Scientist: The target is a bacterial transcription activator effector binding domain-containing protein from Pseudomonadota.

Target sequence: MTKNIVGSSTELQVTTEHMNVSDSSNNRKIFNLWRHFMMNNYRKLLPYCVDENIIALEEPITRNHIRKWAAIEIASNAEYSTQTDCLEKLTINGEYFGFIHTGTALQFNQVYQQAIDYLRNNNIKIDENRPRLEIMHRDYLPDNPLSKEEFWIPIIM

Starting binder sequence: SREALEKALDALLDAFLKILDDLNKNGDDDDDTIKKAKEAMFIAFDKILKKFVDDDDEKRDIKRWFFKFFRTV

In silico complex, binder last:
């Protein structure tokens, strides 16, 4: 897989002990990340995009920190001509295993765990050092049980 | 209208986070109870969109990104 990503990101501190409820700051950061990107940047980027899909990334930074992205895919060598200084570029490379979830957003966590279990049961090693991707196309509606999204997990061959 | 939309979405977020905090404090934060709270938040979110957003393309864009919040909690 090769994808050229443009978006904005925020760094989150993660713990292994407790539920997201105790991390109201992280939830606020993720909410503000998406609101700002989608309300201020997304439509300006559309002329440069390969499609209208939006991409959520989770980038490992340290064992205690991750970087979340709100992003789109641009064409190879496309020049981003707007004056936004808040946007960043990232290139996604290497081997990925792709999955499709059909259903609502409420079912996603279970489906994601099934995908992780599938990889492990088949001795496919997950690369913990590369970003994980979730791809939502324009027709995706999180409350529609017929909606589809892709999620891509980096693997070591 | 955009300012009113953003204020309504911020208020929804604050209310939802308070509900989750209260569930955690009372020991009622099991997966099924959190799932029901998320469903209630989604219903309120849809009402906000219907009230403040006329453009169907804008509604779709907002709906797509709002689901990321569901997965954080």
């Amino acid at each position: 897989m090769t994808k050229n990503i443009v978006g904005s990101s925020t760094e989150l501190q993660v713990t292994t002990e407790h539920m997201n409820v105790s991390d109201s700051s992280n939830n606020r950061k993720i909410f503000n990340l998406w609101r700002h990107f989608m309300m201020n940047n997304y439509r300006k980027l559309l002329p440069y995009c390969v499609d209208e899909n939006i991409i959520a990334l989770e980038e490992p930074i340290t064992r205690n920190h991750i970087r979340k992205w709100a992003a789109i895919e641009i064409a190879s060598n496309a020049e981003y001509s707007t004056q936004t200084d808040c946007l960043e570029k990232l290139t996604i490379n290497g081997e990925y295993f792709g999955f499709i979830h059909t259903g609502t957003a409420l079912q996603f966590n279970q489906v994601y765990q099934q995908a992780i279990d599938y990889l492990r049961n088949n001795n496919i090693k997950i690369d913990e050092n590369r970003p994980r991707l979730e791809i939502m196309h324009r027709d995706y509606l999180p409350d529609n049980p017929l909606s589809k999204e892709e999620f891509w997990i980096p693997i070591i061959m | 209208s955009r300012e009113a939309l953003e204020k309504a979405l911020d208020a929804l977020l604050d209310a939802f986070l308070k509900i989750l905090d209260d569930l955690n404090k009372n020991g009622d934060d099991d997966d099924d109870t959190i799932k029901k709270a998320k469903e209630a938040m989604f219903i309120a979110f849809d009402k906000i969109l219907k009230k403040f957003v006329d453009d169907d393309d804008e509604k779709r864009d907002i709906k797509r990104w709002f689901f990321k919040f569901f997965r954080t909690v």

All structures here are models, and the effects on binding are estimates drawn from them, with no experimental test.

What does F42->Y do in the binder's second helix?

Colleague: It performs about the same in silico, so the parent sequence stays. Either ring rests against target P142 and D143, and the added hydroxyl finds no hydrogen bond to the target.

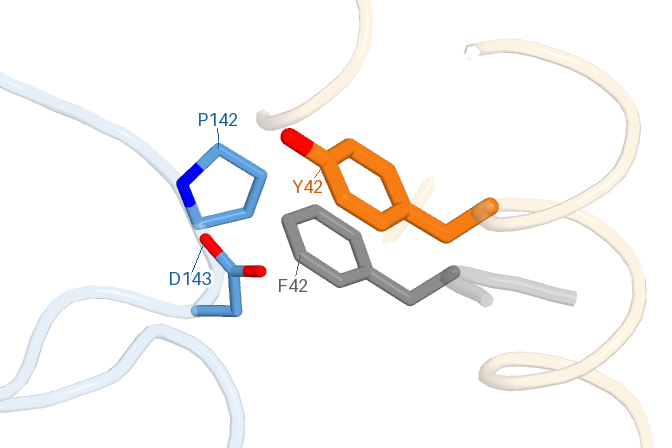
F42->Y beside target P142 and D143, with the old side chain gray, the new one orange and target residues blue. These views use one predicted model apiece and draw its polar contacts as dashes; the discussion ignores those that don't recur across predictions.

Scientist: What about L5->N + E6->R + F67->W?

Colleague: That candidate underperforms in silico and is dropped. In the binder's first helix, N5 loses the leucine's contact with target M39, and R6 gives up the glutamate's salt bridge to target R35. In the third helix, W67 keeps target A105 and P142 but trades Y140 for L106. The charge reversal may hurt, though the three effects can't be separated.

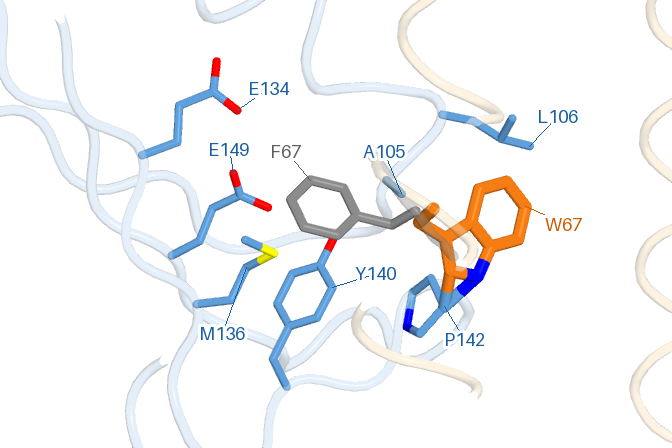
F67->W among target A105, L106, Y140 and P142.

Scientist: And T72->N, in the binder's tail?

Colleague: It is computed to be favorable and enters the parent sequence. Threonine touches target I30, while asparagine keeps that contact and also reaches M19. Elsewhere, binder K63 gains a salt bridge to target D143. The longer reach may help seat the tail.

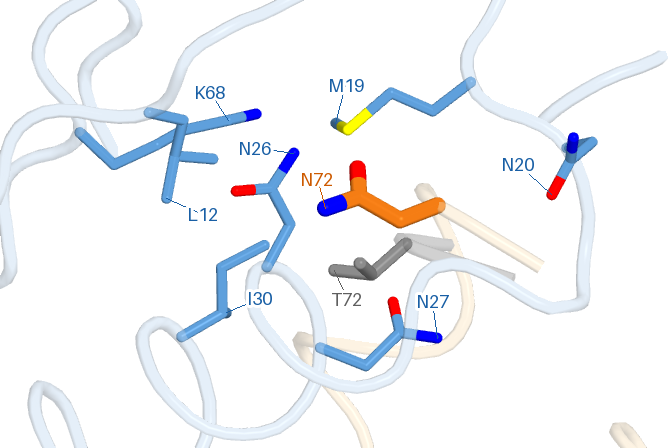
T72->N near target M19 and I30.

Scientist: How does L13->N + K68->M fare?

Colleague: It is inferior by the score, and neither substitution is kept. Binder N13 stays against target F31 and adds a hydrogen bond to N27. Binder M68 lies on target W34 and M136 as the lysine does, but cannot form its salt bridges to E134 and E149. Losing that charge is a plausible cost, as is putting a polar amide against an aromatic ring.

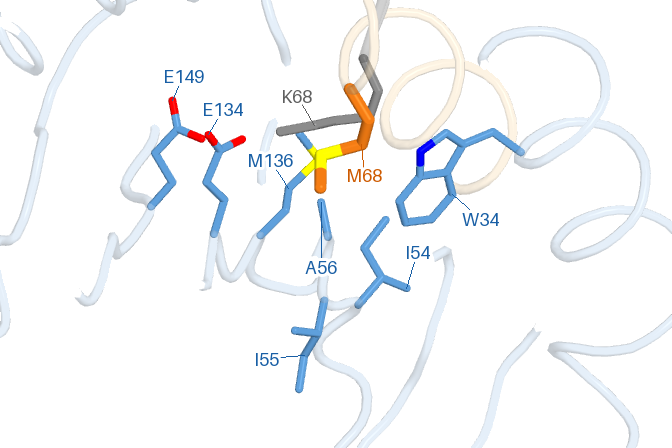
K68->M with target W34, A56, E134, M136 and E149.

Scientist: What happens with D21->Q + N72->Y + V73->T?

Colleague: The combination is computed to be unfavorable, so the parent sequence stands. Binder Y72 retains target M19 but loses I30, perhaps because the ring fits less well than the small amide. Binder D21 and V73 only graze the target, and their replacements touch it even less. No single substitution can be blamed.

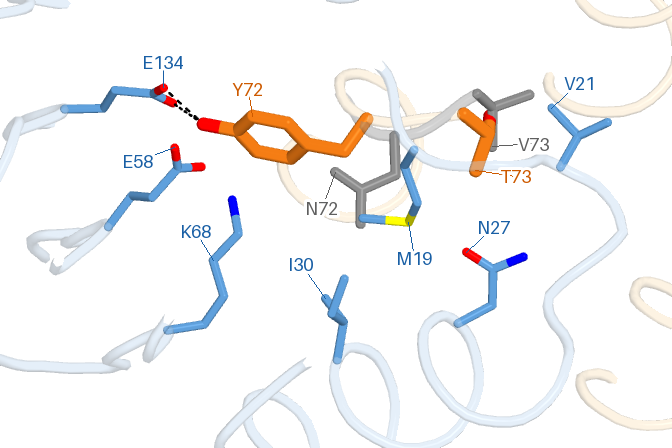
N72->Y and V73->T near target M19, V21, N27 and I30.

Scientist: And L9->F + R64->Y + R71->K?

Colleague: That underperforms by a wide margin in silico and is discarded. Binder R64, in the third helix, hydrogen-bonds to target Y42 and to the backbone of E52, M136 and H137. Tyrosine still lies against target I54 and Y140 but makes none of those bonds, which I suspect is the main loss. Binder K71 keeps a salt bridge to target E134 and swaps E58 for E149, while F9, like the leucine, only brushes target F31.

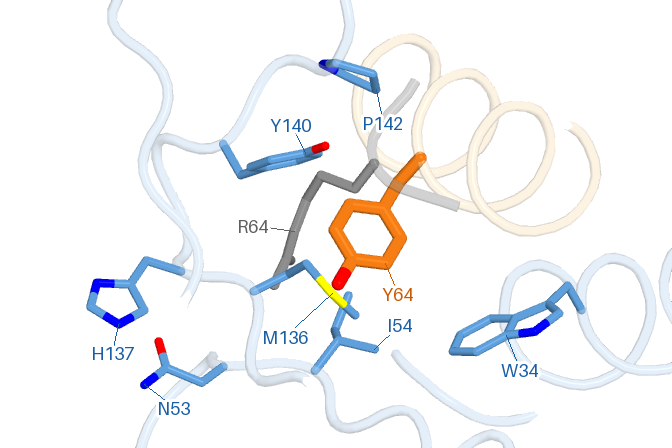
R64->Y among target I54, M136, H137 and Y140.

Scientist: What does F69->S do at the end of the third helix?

Colleague: It outperforms the parent sequence in silico and is carried forward. The phenylalanine lies on target N27 and I30, whereas the serine sits against F31. Binder F67 also gains contact with target A105. A smaller side chain may let the helix settle more comfortably, even though it offers less hydrophobic surface.

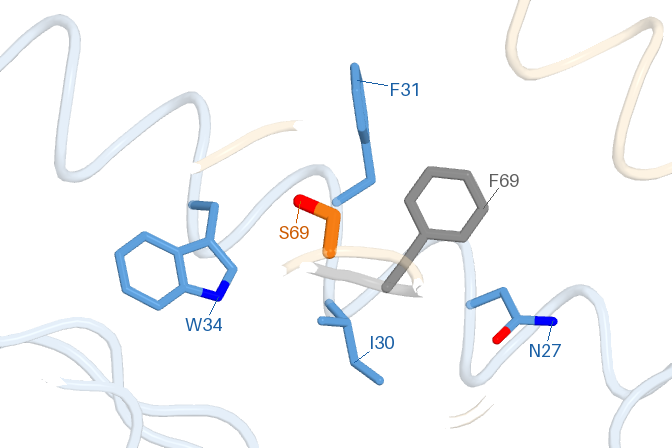
F69->S beside target N27, I30, F31 and W34.

Scientist: How about W65->M, in the same helix?

Colleague: It is inferior by the score, so tryptophan stays. The indole spans target F31, W34, R35 and M38. Methionine keeps W34 and M38 but leaves the other two for F37, Y42 and I54. The binder's second helix also loses contact with target L106, so the cost may extend beyond the substituted site.

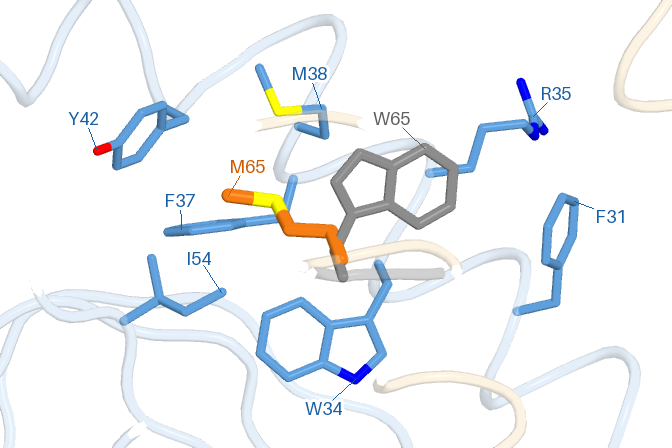
W65->M with target F31, W34, R35, F37, M38, Y42 and I54.

Scientist: And K68->Y?

Colleague: This is computed to be unfavorable and is set aside. Tyrosine preserves the packing on target W34, A56 and M136, but a hydrogen bond to E134 replaces the salt bridges to E134 and E149. Together with the methionine candidate, this suggests that the site wants both lysine's hydrocarbon stem and its charged tip.

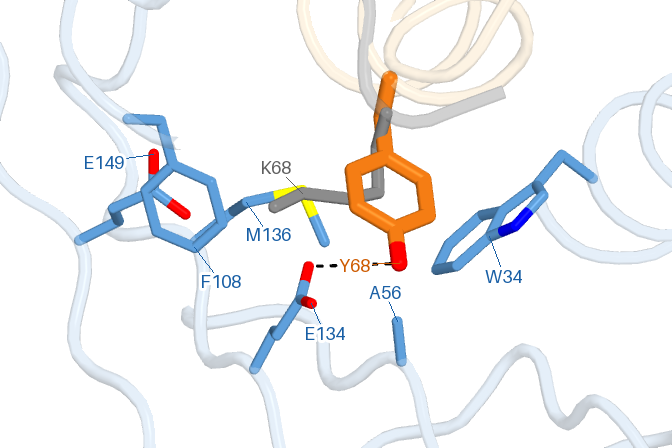
K68->Y among target W34, A56, E134, M136 and E149.

Scientist: What comes of F42->Y + W65->M together?

Colleague: The pair is superior by the score, and both join the parent sequence. Binder residue 42 moves from target L106 to P142 and D143. This time binder M65 covers target F31, W34, R35 and M38, just as tryptophan does. Alone, the tyrosine was neutral in an earlier parent sequence and the methionine was unfavorable, so their effects seem to depend on context. The tyrosine may support a placement that suits methionine.

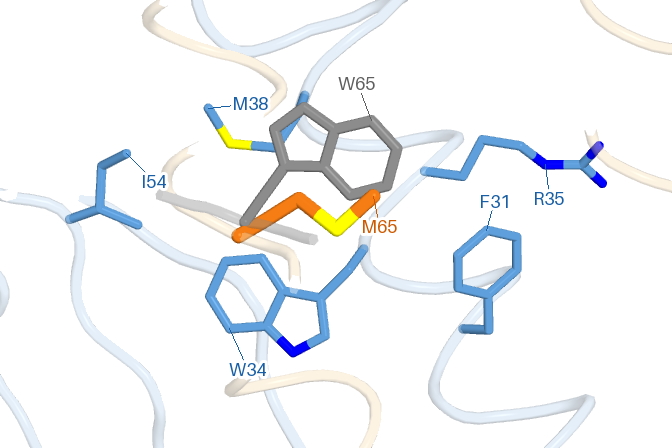
W65->M against target F31, W34, R35 and M38.

Scientist: What about E6->L + E39->K + I62->L?

Colleague: That candidate outperforms in silico and becomes the parent sequence. Binder L6 gives up the salt bridge to target R35 and instead nestles against R35 and M39, plausibly using the arginine's nonpolar stem. In the second helix, binder K39 reaches target L106, where the glutamate has no steady partner. Binder residue 62 shifts from target M39 to M38. Any of these could contribute.

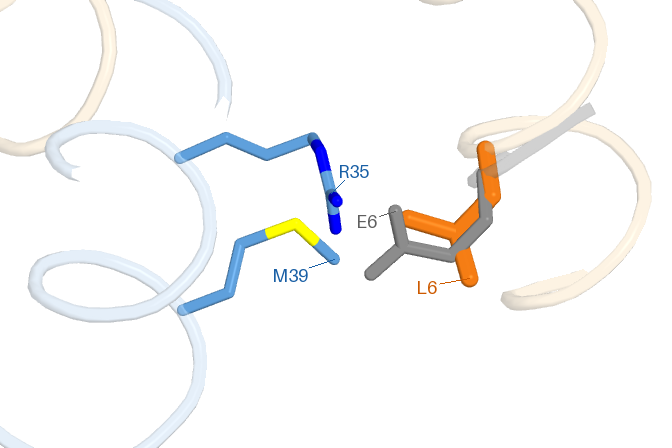
E6->L next to target R35 and M39.

Scientist: How does E58->D + L62->M + F67->Y do?

Colleague: It is computed to be unfavorable and goes no further. Binder D58 gains a salt bridge to target R43, and M62 moves from target M38 to M39. Binder Y67 hydrogen-bonds to target E149 and touches M136 and Y140, but leaves L106 and P142. Meanwhile, binder L9 loses target F31 and R35. The new polar bonds may not repay the lost packing.

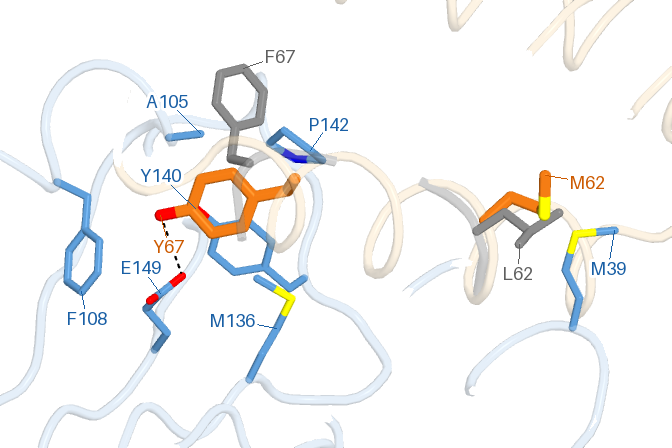
F67->Y and L62->M with target M39, A105, M136, Y140, P142 and E149.

Scientist: And S69->A?

Colleague: The two are about level by the score, and serine is retained. Alanine keeps the contact with target F31 and adds W34. That suggests small size matters more here than the hydroxyl.

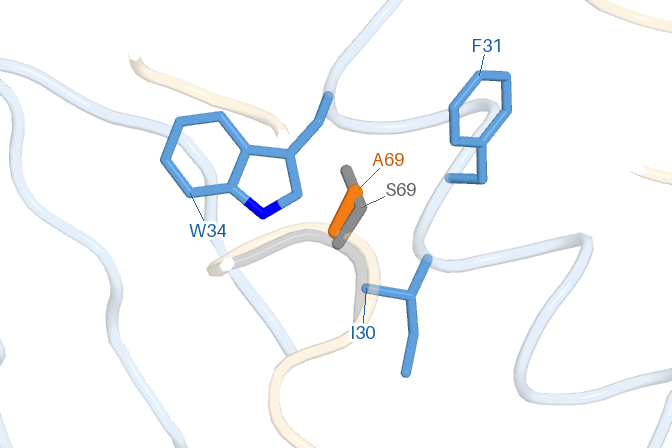
S69->A near target I30, F31 and W34.

Scientist: What does L20->S do in the first helix?

Colleague: It is far inferior by the score, so leucine stays. The leucine only skims target V21, S22 and N27, and serine has no steady contact, which hardly explains so large a drop. Leucine may help hold the binder's own helices together, but that is an inference.

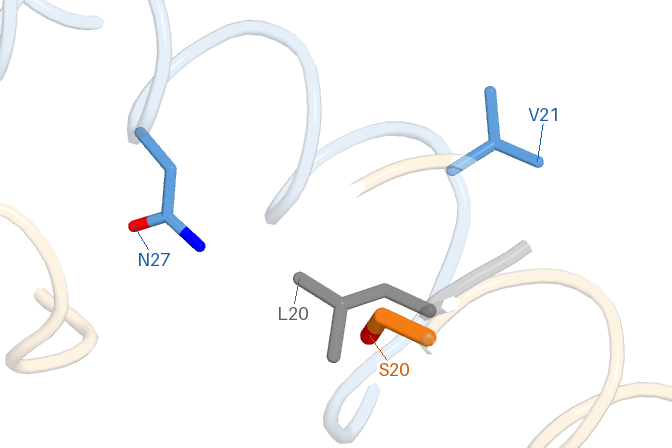
L20->S near target V21 and N27.

Scientist: How about S69->D?

Colleague: It is computed to be strongly unfavorable and is rejected. Aspartate leaves target F31, hydrogen-bonds to W34 and forms a salt bridge with the target's K68, but it also lies near the negative target E134. Binder F67 loses target A105 and L106. Repulsion and the cost of partly burying a charge could explain why aspartate fares so much worse than serine or alanine.

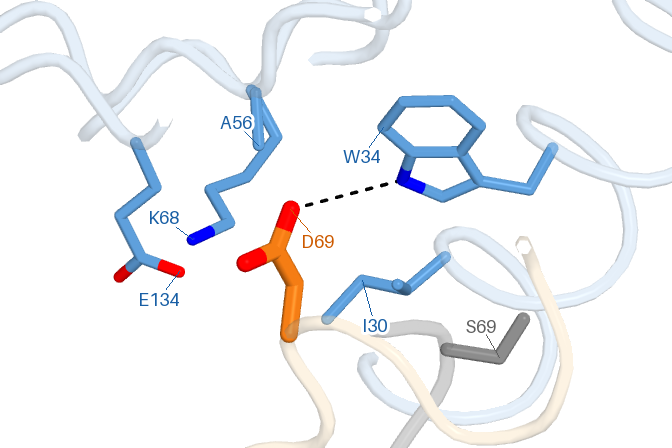
S69->D with target W34, K68 and E134, the old binder laid onto the new pose.

Scientist: And L13->F + N24->K?

Colleague: That candidate underperforms sharply in silico and is not kept. The binder shifts on the target. Its F13 retains target F31 but exchanges R28 for R35 and M38, and its K24 loses the asparagine's contact with target S22. Binder L6 and L9 both come off target R35. The bulkier ring may displace the first helix, though the lysine could share responsibility.

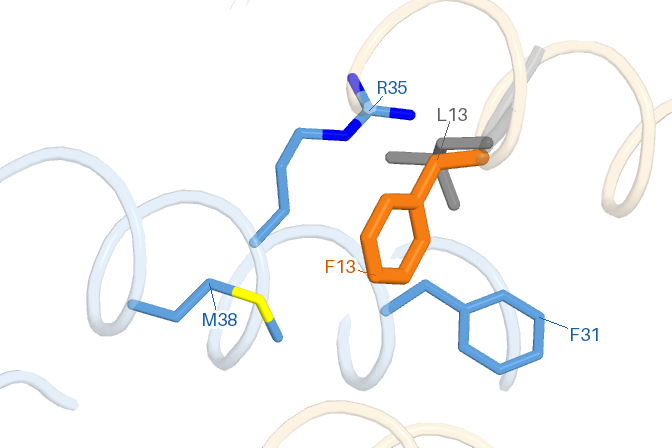
L13->F with target F31, R35 and M38, the old binder laid onto the new pose.

Scientist: What happens with E58->A + R64->M?

Colleague: It is markedly inferior by the score, leaving the parent sequence unchanged. Binder E58 has only marginal contact with target R43, and alanine has no steady partner. Binder M64 touches target I54 and M136 but loses the arginine's hydrogen bonds to Y42 and the backbone of E52 and H137. Both candidates that replace R64 fall steeply, which points to those bonds, although neither changes it alone.

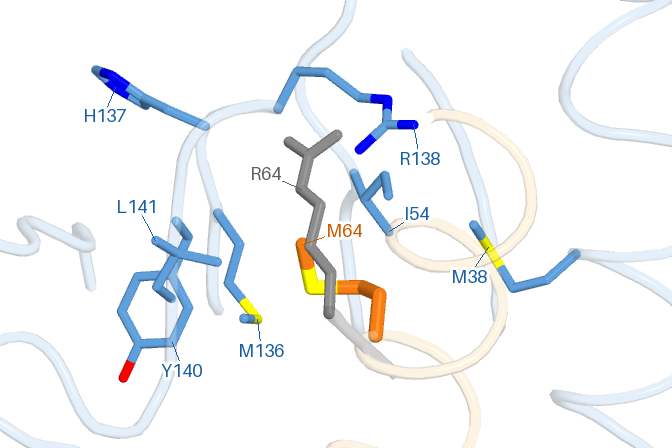
R64->M among target I54, M136, H137 and Y140.

Scientist: Which design is best overall?

Colleague: The one carrying E6->L + E39->K + F42->Y + I62->L + W65->M + F69->S + T72->N. It far outperforms the starting binder in silico, and its interface is predicted with confidence.

Final binder sequence: SREALLKALDALLDAFLKILDDLNKNGDDDDDTIKKAKKAMYIAFDKILKKFVDDDDEKRDLKRMFFKSFRNV

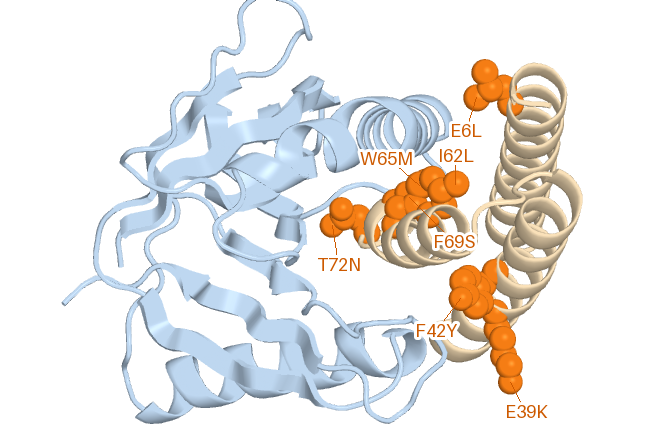
The whole final complex, with the target pale blue, the binder pale orange and side chains that differ from the start as orange spheres.

Scientist: So what does this target want from a binder?

Colleague: The predictions favor an interface centered on the binder's third helix and tail. They favor arginine at 64, hydrogen-bonding to target Y42 and nearby backbone, and lysine at 68, lying across target W34 and M136 to reach E134 and E149. Binder R71 also pairs with target E134.

Around these, the models favor hydrophobic packing on the target helix bearing F31, W34, R35 and M38, from binder leucines 6, 9, 13 and 62 and from M65 when Y42 accompanies it. Binder F67 suits target A105, L106 and P142. Position 69 is best small and uncharged, 72 does well as asparagine, and 20 should stay leucine despite its slight contact.

The predictions argue against acid at binder position 69, removing the charge at 68 and, less certainly, replacing R64 or enlarging 13 or 67. A new hydrogen bond or salt bridge does not by itself raise predicted affinity, and several candidates gain one yet fare worse.